# Substitutions in a helical minibinder against a SirB1 domain protein

The starting design was a 68-residue minibinder that laid two helices and their connecting loop against the target, Protein SirB1 N-terminal domain-containing protein. All structures and effects on binding were computed, and none was tested experimentally.

Target sequence: MTREEAEAILIKAGEGPDEGFPLFEAALACAVHDDPSRDTKAAVDLARDAVERLRRRAESESPEEAVAETLAGDLRLTGDVITYDHPDNADVIAIAHRRRGLPVALGVFYLHAARAVGLELYGVDFPGHFLLRIETDEGPLALDPFSEGRVVLPSELSRRALRTGLMPDVAARLELLMAPISDRAVLIRLQNNIFARAQQAKDWPRAERSALRRALLNPKDHRPWLDVAAAREGQGALAGALQALSRAQILDGGAAIAARAARERVRLRLN

Starting binder sequence: LTKKEKEELKEIAIKLLDIVDDDYFKARDDFYENAQGDPNAQKAFQKHHDDYIDVKYALYEILDALAA

The binder spanned two regions of the target. Residues in and around its loop gathered at a hydrophobic target loop carrying V81 and I82. Further along, its helices met a largely charged target surface formed by R150, L153, E156, R159 and R163. Each variant was made from, and compared with, the best design so far.

## L17->Q

In the binder's first helix, L17 made a backbone hydrogen bond to target R159. The binder with L17->Q was predicted to roughly match the starting design, and the substitution was not kept. Glutamine preserved the bond and also rested against R159, apparently to little benefit.

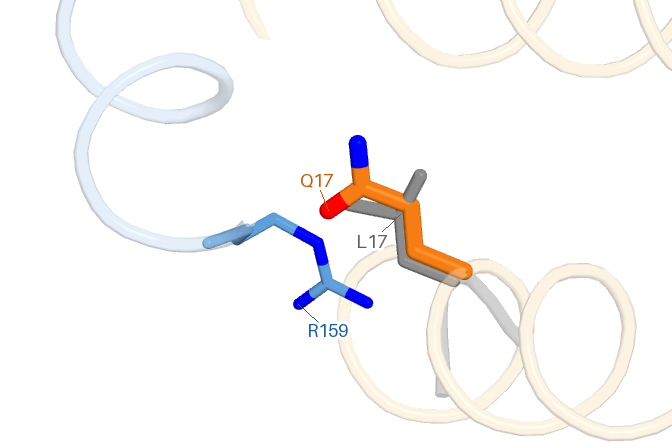
L17->Q beside target R159, with the old side chain in gray, the new one in orange and the target in blue. Only one of the repeated predictions is pictured each time, with dashes for its possible hydrogen bonds; the text counts only contacts that most of the models share.

## F45->Y

Binder F45, in the second helix, lay against target V81. Introducing F45->Y sharply decreased predicted affinity. The variant could not be placed reliably on the target, so its contacts were unknown. Tyrosine adds only a hydroxyl, which suggests that this hydrophobic site lacked room or a polar partner for it.

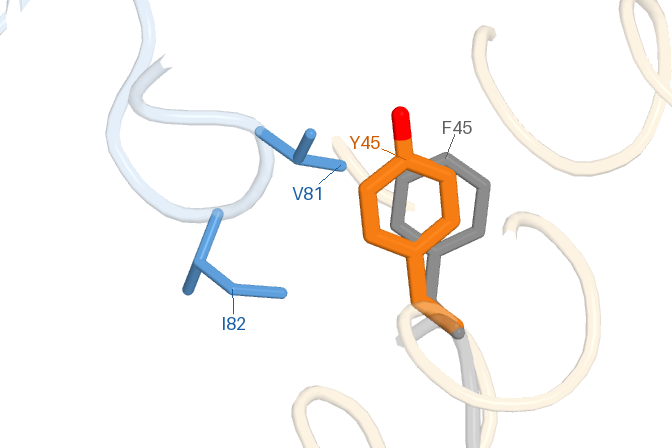
F45->Y overlaid on the earlier pose, with target V81 and I82.

## Y60->R

Y60, in the binder's second helix, contacted target L153 and E156 and hydrogen-bonded to the latter. When Y60->R was introduced, modelled affinity fell steeply, and no dependable arrangement emerged. Arginine could in principle pair with E156, but probably could not replace the broad packing surface of the ring.

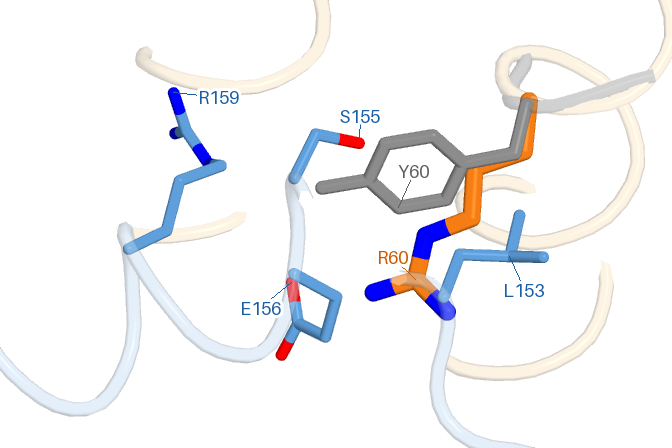
Y60->R overlaid on the earlier pose, with target L153, S155, E156 and R159.

## Q36->D

From the binder's loop, Q36 hydrogen-bonded to the backbone of target I82. Bearing Q36->D, the binder was expected to bind less strongly. Its position was uncertain, but a short, negatively charged side chain may be poorly suited to backbone carbonyls and a hydrophobic neighbour.

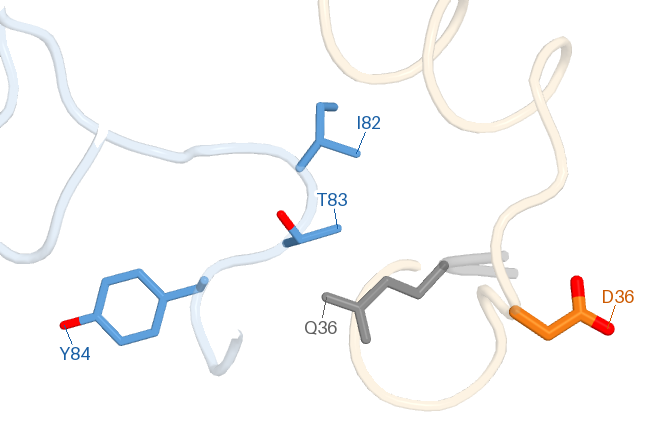
Q36->D overlaid on the earlier pose, with target I82, T83 and Y84.

## Q36->V/Q42->I

This variant replaced two binder glutamines: Q36, bonded to the backbone of target I82, and Q42, which leaned on I82 from the second helix. Predicted affinity for Q36->V/Q42->I was severely compromised, and the binding mode was unresolved. Branched hydrophobic side chains may have fitted badly here, although the two effects could not be separated.

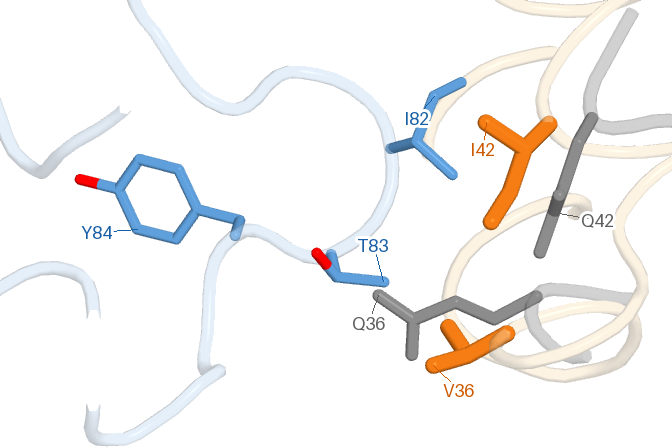
Q36->V/Q42->I overlaid on the earlier pose, with target I82, T83 and Y84.

## D21->Y

D21, in the binder's first helix, formed salt bridges with target R159 and R163 while lying near the like charge of target E156. For D21->Y, the prediction was looser binding. No trustworthy geometry was obtained, but losing the salt bridges plausibly outweighed any relief from repulsion.

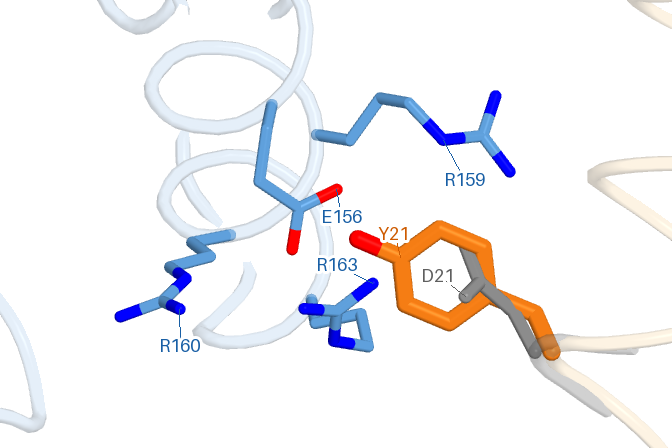
D21->Y overlaid on the earlier pose, with target E156, R159, R160 and R163.

## Q42->F

Binder Q42, which rested on target I82, was next changed alone. The binder with Q42->F was predicted to fall far short of the starting design, still the best so far. It adopted no well-defined position, perhaps because a rigid ring crowded a site that accommodated flexible, polar glutamine.

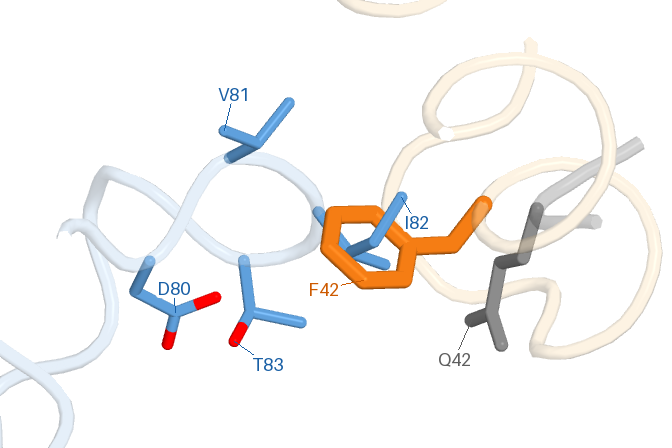
Q42->F overlaid on the earlier pose, with target D80, V81, I82 and T83.

## Y32->R

In the binder's first helix, Y32 hydrogen-bonded to the backbone of target V81. Introducing Y32->R greatly increased predicted affinity, and this variant became the best design so far.

The arginine lay against target Y84 instead, where attraction between its positive charge and the aromatic ring may explain the gain. Elsewhere, binder Q36 lost its hydrogen bond to target I82, and binder I53 eased away from target R150.

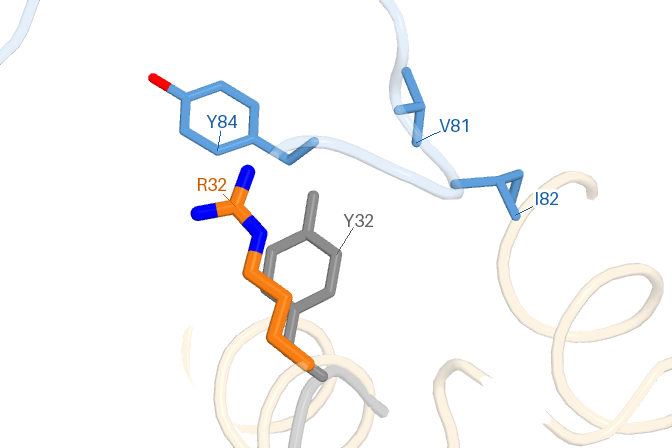
Y32->R with target V81, I82 and Y84.

## F25->D

F25, in the binder's first helix, rested against target R163. When F25->D was added, computed affinity fell, even though D25 and binder D22 both gained salt bridges to R163. Exposed ion pairs compete with water, and these were probably worth less than an aromatic face against the arginine.

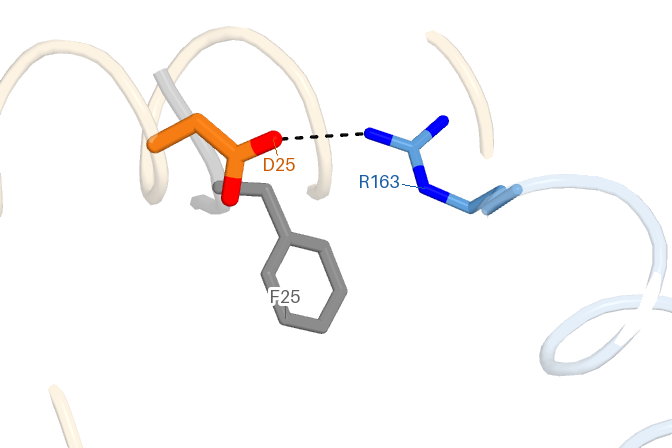
F25->D with target R163.

## F31->I

Binder F31 contacted target I82 from the first helix. Bearing F31->I, the binder was predicted to bind much less strongly, and the complex could not be modelled with confidence. Since isoleucine is also hydrophobic, the reach and flat shape of phenylalanine seem to have mattered.

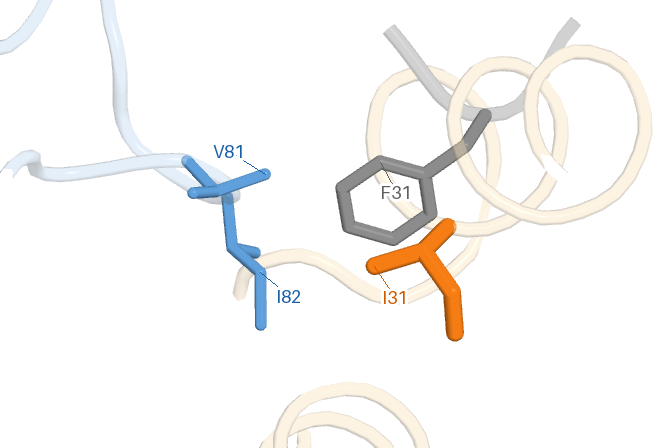
F31->I with target V81 and I82.

## I53->E

In the best design so far, I53 of the second helix only grazed target R150. Predicted affinity for I53->E was improved, and the substitution was carried forward with Y32->R.

The glutamate made only marginal contact with target S147 and R150, though attraction to the arginine may have helped. Elsewhere, binder Q36 regained its bond to target I82, binder L17 lost its bond to target R159, and binder D21 no longer lay close to target E156. Binder K56 settled against E156, exchanging target R159 for R160 as a like-charged neighbour. No single contact clearly explained the gain.

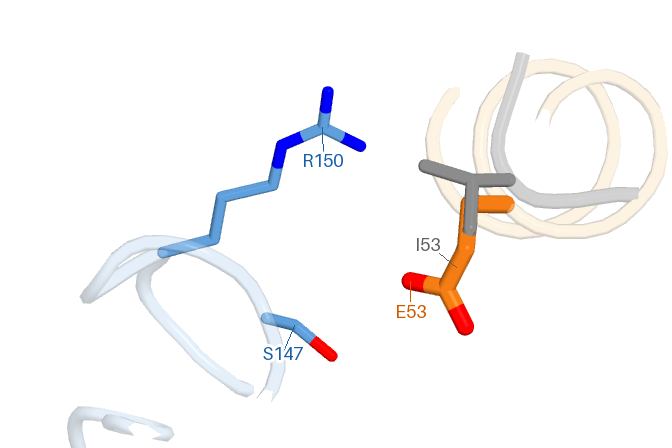
I53->E with target S147 and R150.

## I14->E

I14, in the binder's first helix, lightly brushed target R159. With I14->E, the binder was expected to bind much like the best design so far, and isoleucine was retained. Glutamate likewise scarcely reached R159, consistent with a peripheral position.

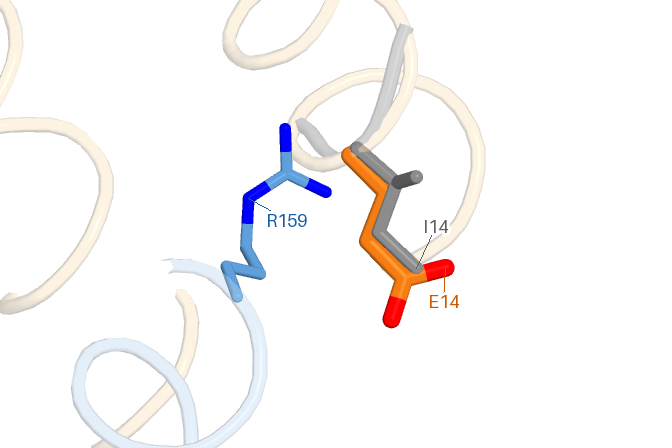
I14->E with target R159.

## I14->D

The same binder isoleucine, at the fringe of target R159, was then replaced by aspartate. The binder with I14->D approximately matched the best design so far in predicted affinity and was not adopted. Aspartate did form a salt bridge with R159, but binder D18 and D21 already served that arginine, so another acid may have been redundant.

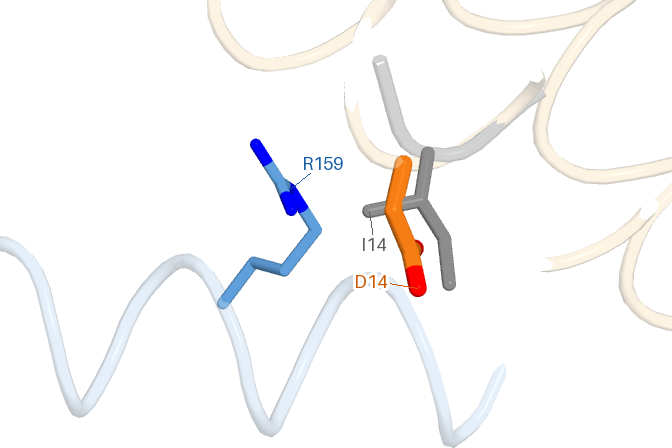
I14->D with target R159.

## D54->E/K56->S

In the binder's second helix, D54 formed a salt bridge with target R150. Binder K56 lay against target E156 and paired with its charge, but also sat near target R160. Introducing D54->E/K56->S increased predicted affinity, and both substitutions were kept.

Neither new residue held a lasting target contact, while binder L63 came to rest on target S155. Removing a long, positive side chain from an arginine-rich surface may have let the helix settle better, but neither substitution was tested alone.

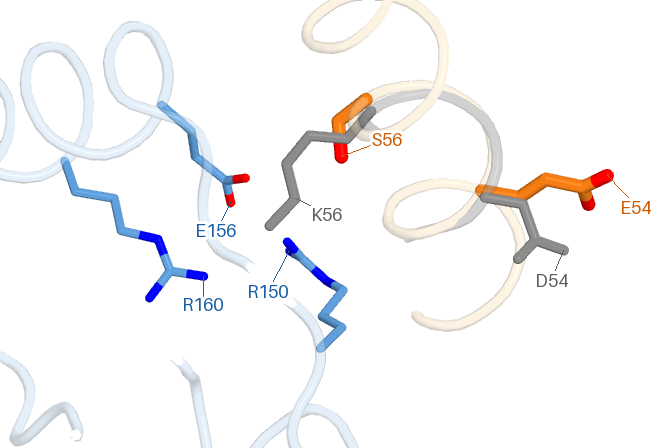
D54->E/K56->S with target R150, E156 and R160.

## D23->E

D23, in the binder's first helix, had no persistent contact with the target. When D23->E was introduced, modelled affinity held about level, and the substitution was dropped. Glutamate kept the same charge and also stayed clear of the target, which probably explains the similarity.

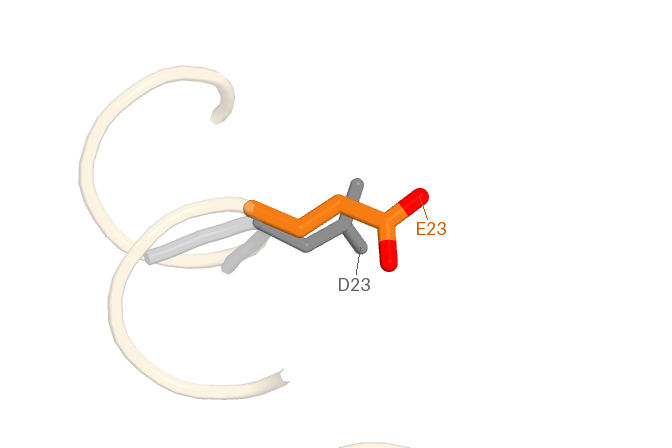
D23->E, with no target residue near enough to be drawn.

## Q36->K

Binder Q36 now both leaned on target I82 and hydrogen-bonded to its backbone. Bearing Q36->K, the binder was predicted to bind with essentially unchanged strength, so glutamine stayed. Lysine only skimmed I82, suggesting that the hydrogen bond was dispensable in this design. The earlier cost of aspartate may therefore have reflected its charge or short reach.

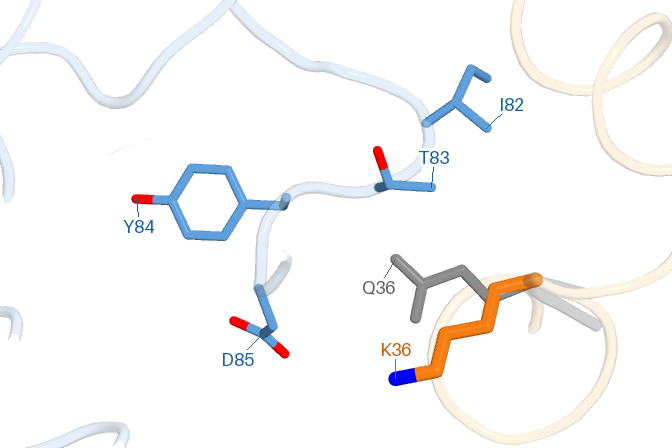
Q36->K with target I82, T83, Y84 and D85.

## The resulting design and the target's preferences

The best design overall carried Y32->R/I53->E/D54->E/K56->S. It was predicted to bind far more strongly than the starting design, with a confidently modelled interface.

Final binder sequence: LTKKEKEELKEIAIKLLDIVDDDYFKARDDFRENAQGDPNAQKAFQKHHDDYEEVSYALYEILDALAA

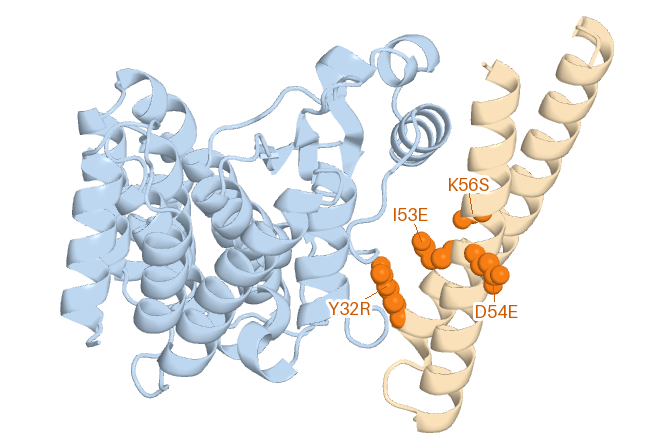
The final complex, with the target in pale blue, the binder in pale orange and side chains that differ from the start as orange spheres.

At the target's hydrophobic loop, the predictions favored binder phenylalanines at positions 31 and 45, against target I82 and V81 respectively, and an arginine at 32 against target Y84. Binder Q42 and H49 completed this patch, although H49 was never varied. Binder position 36 accepted a long polar side chain, either glutamine or lysine.

On the charged surface, the predictions favored a mixture of acids and aromatic rings. In the final model, binder D18 paired with target R159, D21 with target R159 and R163, and E53 with target R150. Binder F25 covered target R163, Y57 lay on target R150, and Y60 contacted target S155, E156 and R159, hydrogen-bonding to the last. Of these, D18 and Y57 were supported by their contacts alone. Serine at binder position 56 was favored together with glutamate at 54.

The predictions argued against replacing the binder's rings at 25, 31 and 60, adding a hydroxyl at 45, removing the acid at 21, or placing aspartate at 36 or a bulky hydrophobic residue at 42. Additional salt bridges did not by themselves raise predicted affinity, and acids appeared to suit this target best where they left its aromatic contacts intact.